The target is an SRPBCC family protein from Hyphomonadaceae: MTQQAPLLLTRLTGTVARPIESVFDFVSDHENYQRWYPGVESVTALDDSPPGAIGKAYVEIIRMPGGRLQEIRIETVRSERPVLFVTEGDYAPLLPQMSFELAAAGPDETQITWTFRSRLASPIRRLMARLLFRPILKRQAVVAMANLTRCLEQAAG

The starting design is a three-helix minibinder of 72 residues: NEKKKEYKKEIKALEKQYKFAKRAGLITPKQDKAMKKVLKELEQALKKGDVSKKSIERIVRRVEQADDDDDD

The two are predicted to dock like this:
Amino acid sequence: MTQQAPLLLTRLTGTVARPIESVFDFVSDHENYQRWYPGVESVTALDDSPPGAIGKAYVEIIRMPGGRLQEIRIETVRSERPVLFVTEGDYAPLLPQMSFELAAAGPDETQITWTFRSRLASPIRRLMARLLFRPILKRQAVVAMANLTRCLEQAAG
Amino acid sequence: NEKKKEYKKEIKALEKQYKFAKRAGLITPKQDKAMKKVLKELEQALKKGDVSKKSIERIVRRVEQADDDDDD
């Protein structure tokens, strides 16, 4: 079961009017996540490693339906500045993997591919993610991508 | 046997997650129909004692194929 590729949940591609290094530095500083992803109450670093360092860990607090707060541990597992940033979370029902793939489209223009996957191995749990989490995450991802674009472009403005 | 116990736990967890999501208003009618079908097939497999890796994967593959036909 450990040989299965992570299950694709969402993938969005967009373009922002910012240099690639600026985009990378914003998204690889995972504390910024609370500024653009809907429902995230806070993201707080657990160690003094610099943003983008492999192994850097965070506590993410998400407001669940009904108002209950869920704590998730997030860890940076890949970071290849300025083109790739990957985190993984310990939220057992989903085991999320989030990635940013960046490409320069010009000196002040960056293409962003933002992807969520699930590291679940069980066929039944992967089915749950496909049928329950994927549709919810797709709706949230459209809003989140718009927010991210706005944050990136306003910061320069 | 050990896998059977684990699959039973996972099916129960799936049902719980489904009920929670439905009560929270997070499930569309299309998702609800798909989930009810899957849960029925999984429960039938449990009752027959046919809870092998192959039988579960067959159920999952069939649902995935139906979902692909109706994807979007």
């Amino acid at each position: 079961m450990t040989q299965q590729a992570p299950l694709l949940l969402t993938r969005l591609t967009g373009t922002v009017a910012r240099p690639i290094e600026s985009v990378f530095d914003f998204v690889s500083d995972h504390e910024n996540y609370q500024r653009w992803y809907p429902g995230v109450e806070s993201v707080t670093a657990l160690d003094d490693s610099p943003p983008g360092a492999i192994g850097k860990a965070y506590v993410e607090i998400i407001r669940m339906p009904g108002g209950r707060l869920q704590e998730i541990r997030i860890e940076t597992v890949r970071s290849e500045r300025p083109v790739l940033f990957v985190t993984e979370g310990d939220y057992a029902p989903l085991l999320p993997q989030m990635s940013f793939e960046l490409a320069a489209a010009g000196p002040d223009e960056t293409q962003i591919t933002w992807t969520f996957r699930s590291r679940l191995a069980s066929p039944i749990r992967r089915l749950m993610a496909r049928l329950l989490f994927r549709p919810i995450l797709k709706r949230q991802a459209v809003v989140a991508m718009a927010n991210l674009t706005r944050c990136l472009e306003q910061a320069a403005g | 046997n050990e896998k059977k116990k684990e699959y039973k736990k996972e099916i129960k967890a799936l049902e719980k997650q489904y009920k929670f999501a439905k009560r929270a208003g997070l499930i569309t009618p299309k998702q609800d129909k798909a989930m009810k079908k899957v849960l029925k097939e999984l429960e039938q497999a449990l009752k027959k004692g046919d809870v092998s890796k192959k039988s579960i994967e067959r159920i999952v593959r069939r649902v995935e194929q139906a979902d692909d036909d109706d994807d979007d």

The site is a mostly helical stretch of the target, from Ser122 to Arg139, together with nearby loops and strands. Its hydrophobic residues, including Ile124, Leu127, Met128, Leu131 and Leu132, are flanked by the charged Arg125 and Arg130. All structures and binding outcomes here are computed, not measured. Each candidate makes changes to the binder and is compared with the template, the best design so far.

Is changing phenylalanine 20 to tyrosine harmful or helpful? Neither, by prediction, so the template stays. In the binder's first helix, Phe20 rests against the target's Pro65, whereas tyrosine hydrogen-bonds to that proline's backbone. Exchanging packing for a polar contact seems an even trade.

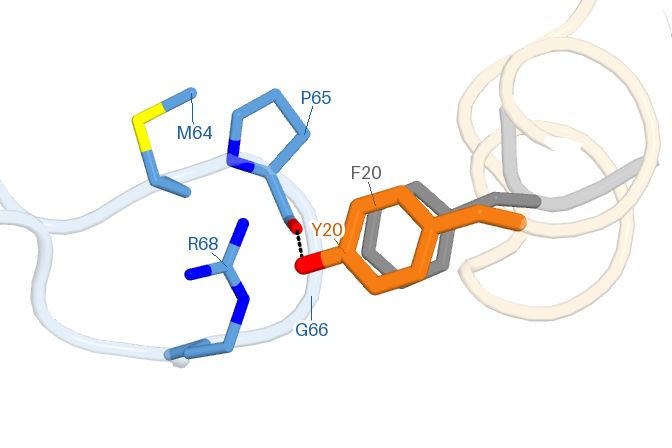
Phenylalanine 20 to tyrosine beside target Met64, Pro65 and Arg68, with the old side chain gray, the new one orange and target residues blue. Here and below, any dashes link polar atoms that lie close in one sampled model; some don't hold up in repeat predictions, and the text doesn't count them.

Which way does binding move with isoleucine 56 to tyrosine and aspartate 67 to tryptophan? Sharply downward, in the prediction. In the template's third helix, Ile56 packs against target Ile124 and Asp67 forms a salt bridge with target Arg130. The candidate has no reliable bound arrangement, so its contacts cannot show which bulky ring is responsible.

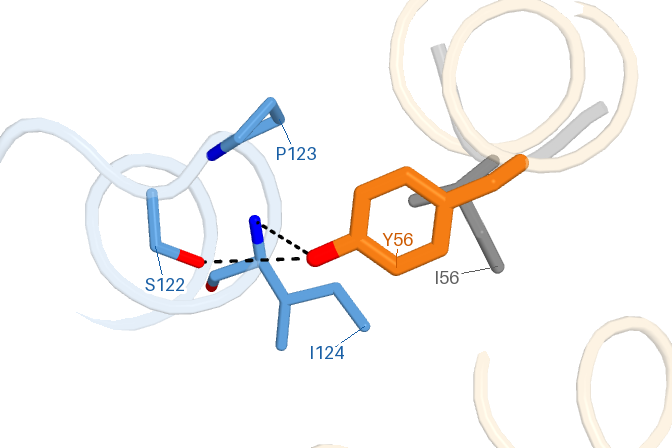
Isoleucine 56 to tyrosine near target Ser122, Pro123 and Ile124.

Does a candidate with methionine 35 to lysine and isoleucine 56 to valine hold on more tightly? Seemingly not; its predicted grip loosens. Val56 still meets target Ile124. In the second helix, Lys35 keeps contact with target Leu131 and hydrogen-bonds to its backbone, but loses methionine's contact with target Leu132. A charge may sit poorly among these leucines, though neither change is tested alone.

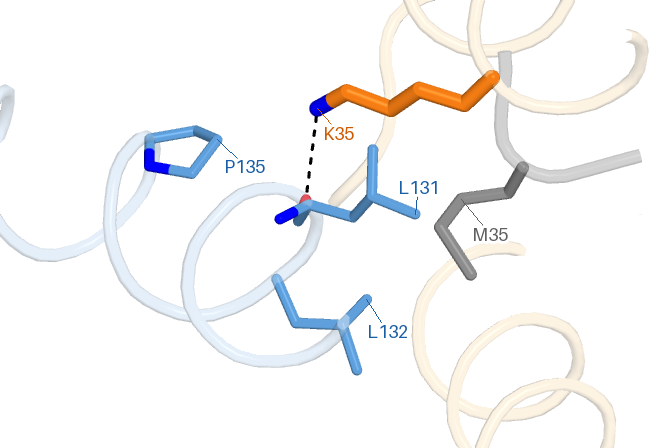
Methionine 35 to lysine near target Leu131, Leu132 and Pro135.

Do alanine 24 to methionine and isoleucine 27 to valine favour binding or disfavour it? Neither, the prediction suggests. Met24 reaches target Pro65, which alanine only grazes, while the binder's loop residue 27 remains at the fringe of target Leu132. Small gains and losses elsewhere may cancel.

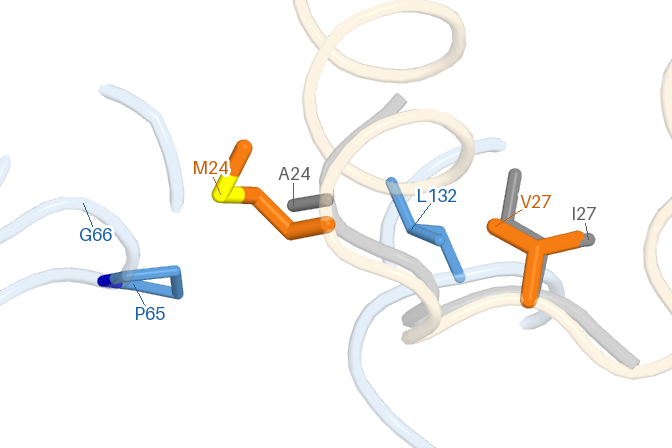
Alanine 24 to methionine and isoleucine 27 to valine, with target Pro65, Gly66 and Leu132.

Does glutamate 43 to tyrosine compromise binding? No, predicted binding is intact, though no better. Neither side chain at this second-helix position makes lasting contact with the target, so the ring has little to contribute.

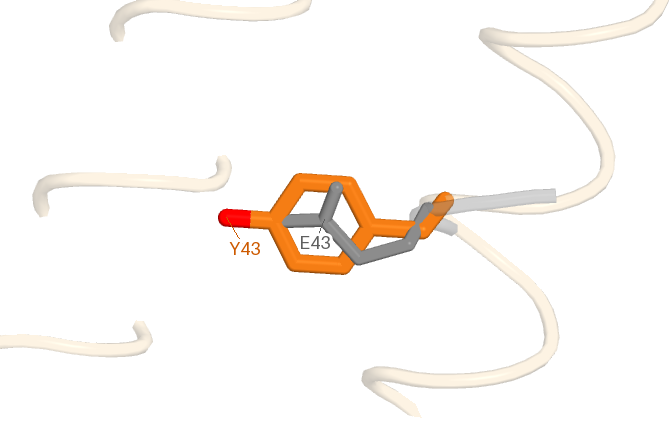
Glutamate 43 to tyrosine, with no target residue near enough to draw.

Would a candidate with leucine 14 to methionine and alanine 24 to asparagine bind better or worse than the template? Far better, by prediction, and it becomes the new template. Met14 lies against target Met128, as leucine does, and Asn24 reaches target Pro65. The binder's Ala21 also gains contact with target Leu132, while its Asp68 loses a salt bridge to target Arg130. Flexible methionine may fit the hydrophobic surface better, but the contacts do not explain so large a gain, and neither change can take sole credit.

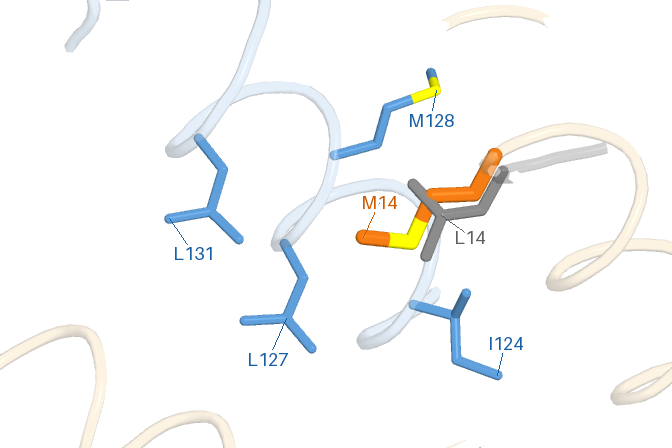
Leucine 14 to methionine among target Ile124, Leu127, Met128 and Leu131.

Is isoleucine 27 to glutamate harmful or helpful? Harmful, according to the prediction. Both side chains only brush target Leu132, so the contacts offer no explanation. Since valine is tolerated here, the binder's loop may need a hydrophobic residue to keep its shape.

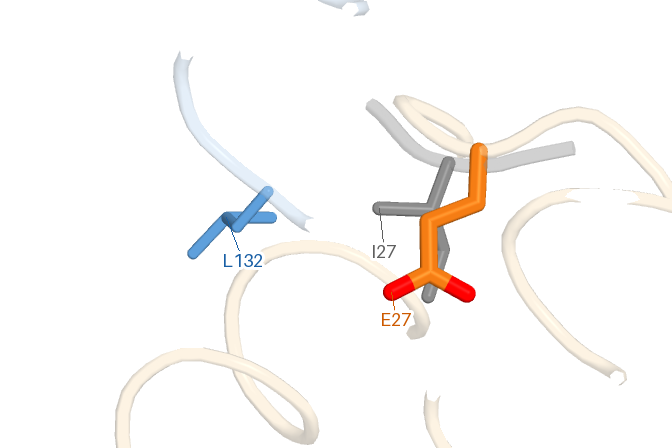
Isoleucine 27 to glutamate near target Leu132.

In which direction do glutamine 17 to phenylalanine and isoleucine 56 to glutamine shift binding? Downward: modelled binding deteriorates greatly. Residue 17, in the first helix, leaves target Met128 for Leu132, and the binder's Ala21 and Asn24 lose their contacts. Polar Gln56 keeps target Ile124 but lets go of Pro123. Either a crowding ring or a poorer hydrophobic match could be responsible.

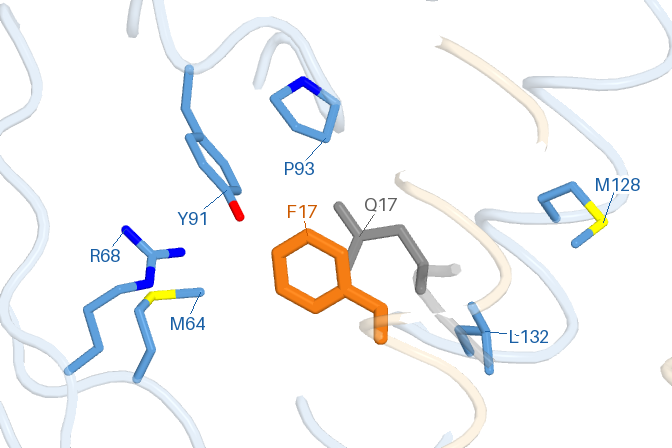
Glutamine 17 to phenylalanine, with target residues including Pro93, Met128 and Leu132.

Does alanine 13 to phenylalanine give a tighter hold? Seemingly yes; predicted binding improves, and this candidate becomes the template. Alanine makes no lasting contact from this spot in the first helix, whereas the ring packs against the target's Pro93, Arg125 and Met128. The binder's Gln17 now reaches Pro93 too. The ring probably fills vacant space between the target's loop and helix.

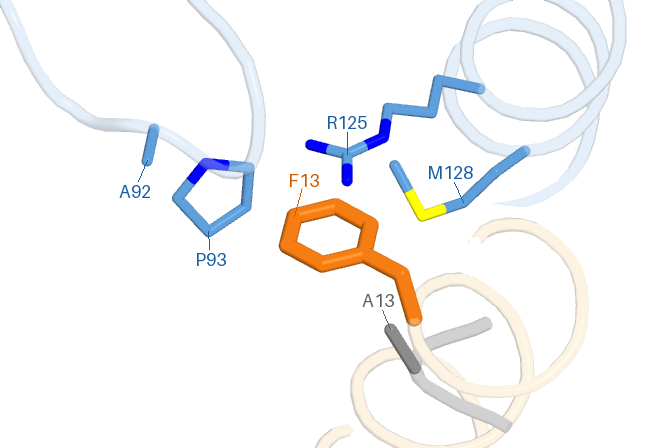
Alanine 13 to phenylalanine beside target Ala92, Pro93, Arg125 and Met128.

Do glutamate 10 to tyrosine and isoleucine 27 to lysine favour binding or disfavour it? They strongly disfavour it in the model. From the first helix, Glu10 hydrogen-bonds to target Ser122 and forms a salt bridge with target Arg125; tyrosine retains only the packing against target Ile124. Lys27 loses touch with the target and again puts a charge in the binder's loop. Both changes plausibly contribute.

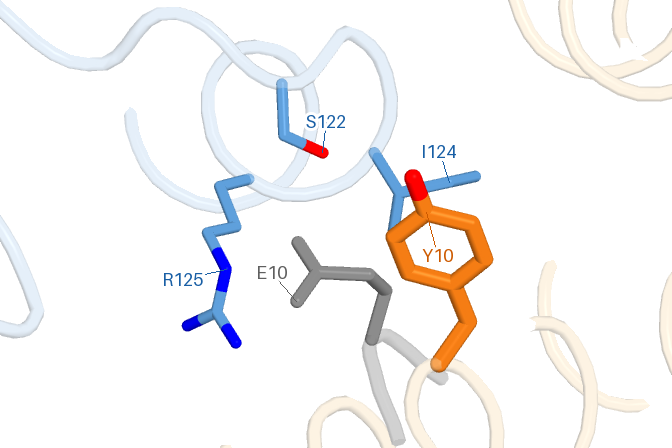
Glutamate 10 to tyrosine near target Ser122, Ile124 and Arg125.

Is binding compromised by tyrosine 7 to methionine, glutamine 17 to aspartate and isoleucine 59 to valine? Yes, severely, by prediction. Met7 only grazes target Ile124, where tyrosine packs firmly. Shorter, charged Asp17 gives up glutamine's packing against target Pro93 and Met128, and Val59 loses a faint contact with target Leu127. All three withdraw from hydrophobic surface, so the cost may be shared.

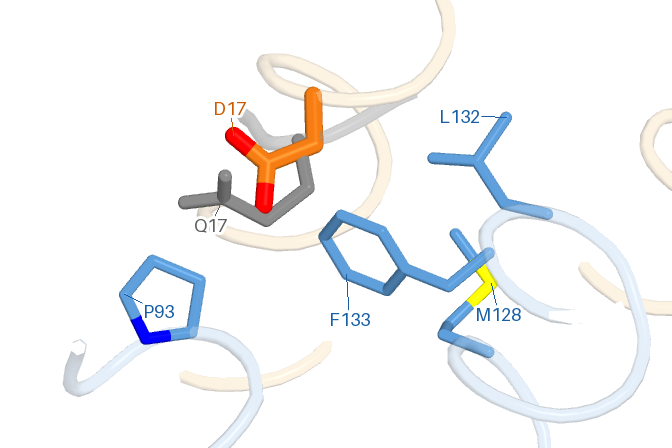
Glutamine 17 to aspartate near target Pro93, Met128, Leu132 and Phe133.

Would alanine 21 to phenylalanine bind better or worse than the template? About the same, computationally, so it is not kept. The ring extends this first-helix contact from target Leu132 to Phe133 and Ile136. However, the binder's Leu26 loses a backbone hydrogen bond to target Arg139, and its Glu64 loses a salt bridge to target Arg130, perhaps offsetting the gain.

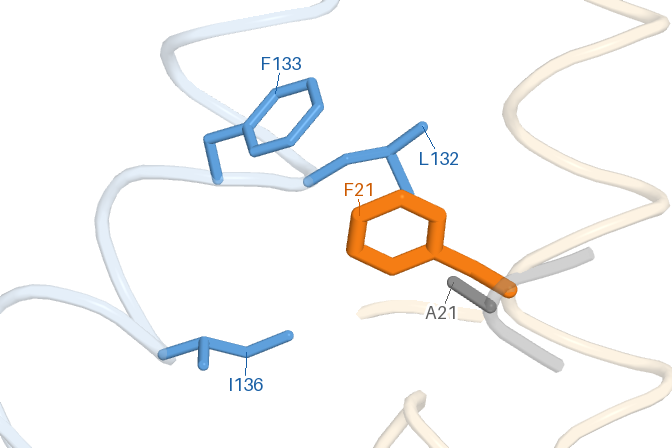
Alanine 21 to phenylalanine beside target Leu132, Phe133 and Ile136.

Are alanine 34 to leucine, valine 38 to methionine and aspartate 67 to tryptophan harmful or helpful? Very harmful, the prediction indicates. In the second helix, Leu34 still only skims target Leu131, and Met38 keeps valine's contacts with target Leu127 and Leu131. Trp67 trades salt bridges with target Arg130 and Arg134 for packing against Leu131 and Pro135. That lost charge pairing is a likely cause, though tryptophan is never tested alone.

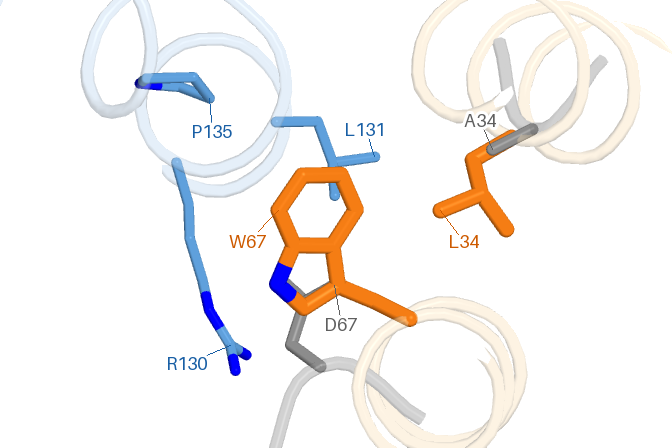
Aspartate 67 to tryptophan and alanine 34 to leucine near target Arg130, Leu131 and Pro135, with the old binder laid onto the new pose.

Which way does binding move with isoleucine 11 to valine, alanine 21 to phenylalanine and leucine 42 to phenylalanine? Upward: predicted binding improves, and all three enter the template. Val11, like isoleucine, hardly meets target Ile124. Phe21 again covers target Leu132, Phe133 and Ile136, while Phe42, in the second helix, adds target Leu127 to leucine's contact with Ile124. Since Phe21 alone is neutral, the gain presumably needs at least one companion change, perhaps the broader hydrophobic cover from Phe42.

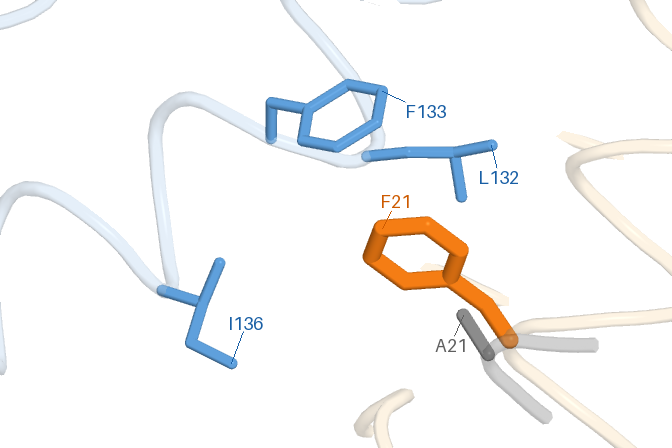
Alanine 21 to phenylalanine beside target Leu132, Phe133 and Ile136.

Does a candidate with glutamate 10 to arginine and glutamate 64 to leucine hold on more tightly? Seemingly not; its predicted grip loosens greatly. Arg10 loses the hydrogen bond to target Ser122 and puts a positive charge beside target Arg125, probably turning attraction into repulsion. Leu64, in the third helix, gains contact with target Leu127 but removes a negative charge near target Arg130.

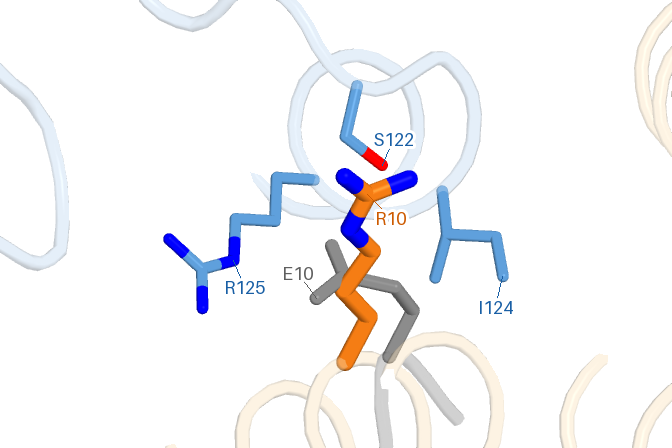
Glutamate 10 to arginine near target Ser122, Ile124 and Arg125.

Do lysine 4 to glutamate, lysine 47 to glutamate and isoleucine 56 to valine favour binding or disfavour it? Neither, in the model, and the template stays. Binder positions 4 and 47 have no lasting target contact with either charge. Val56 loosens its contact with target Pro123 and Ile124 at little apparent cost, which suggests that Lys35 is the trouble in the earlier pairing, although the templates differ.

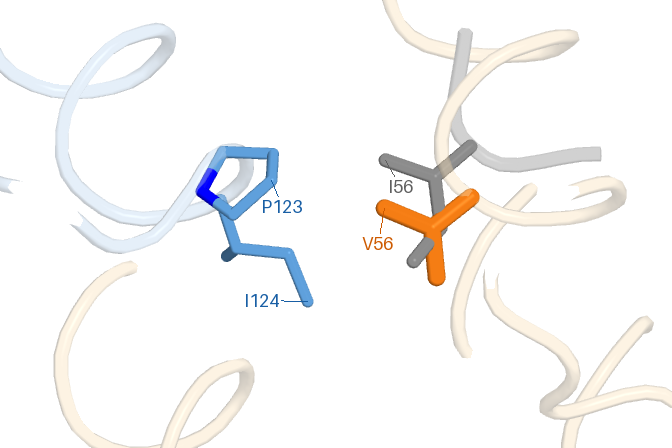
Isoleucine 56 to valine near target Pro123 and Ile124.

Do lysine 9 to leucine, glutamate 10 to leucine and glutamate 64 to glutamine compromise binding? Yes, predicted binding is weaker. Leu9 drops a glancing contact with target Arg125, and Gln64 still lies against target Arg130. Leu10 packs against target Ser122, Ile124 and Arg125 but can form neither the hydrogen bond nor the salt bridge. Packing alone appears a poor substitute, although Glu10 is only ever replaced alongside other changes.

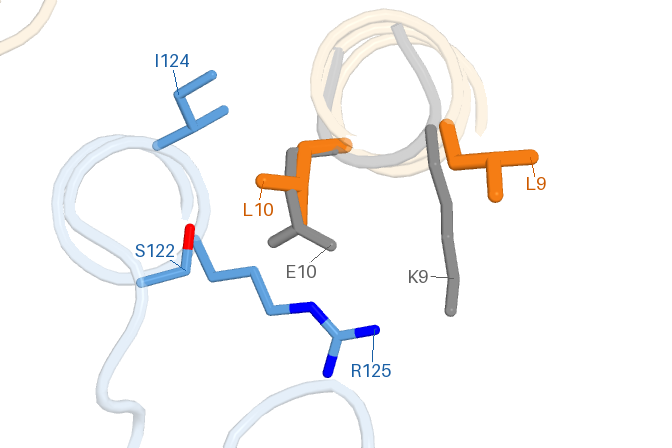
Glutamate 10 to leucine and lysine 9 to leucine near target Ser122, Ile124 and Arg125.

The best design overall carries Val11, Phe13, Met14, Phe21, Asn24 and Phe42. It is predicted to bind far better than the start, with a confidently modelled interface: NEKKKEYKKEVKFMEKQYKFFKRNGLITPKQDKAMKKVLKEFEQALKKGDVSKKSIERIVRRVEQADDDDDD

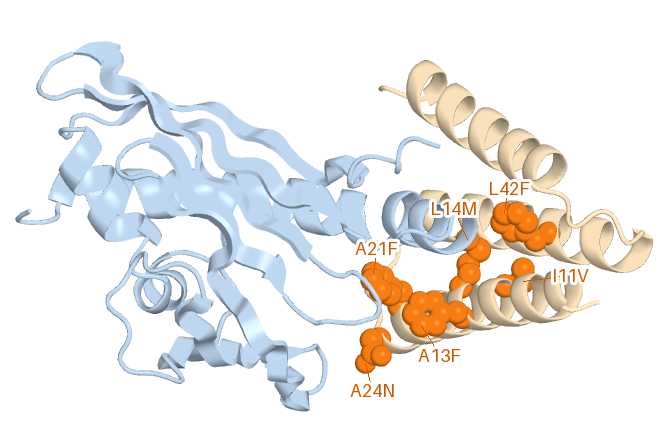
The final complex, with the target pale blue, the binder pale orange and side chains that differ from the start as orange spheres.

The predictions favour broad hydrophobic cover of the target's helical stretch. The clearest single gain is an aromatic ring at binder position 13, against target Pro93, Arg125 and Met128. The binder's Tyr7, Met14, Phe42 and Ile56 surround target Ile124, while its Phe21, Met35, Val38 and Val63 cover the surface from target Leu127 to Ile136. Binder Gln17 meets target Pro93 and Met128, and Asn24 and Leu26 meet target Pro65.

At the edges, the predictions favour acidic side chains: binder Glu10 for target Ser122 and Arg125, and binder Asp67 for target Arg130. They argue against a charge at binder position 27 and, less certainly because the changes come in groups, against replacing those acids, charging position 35, putting phenylalanine or aspartate at 17, or using a bulky or polar residue at 56. Changes at positions 4, 43 and 47, away from the target, appear to offer little.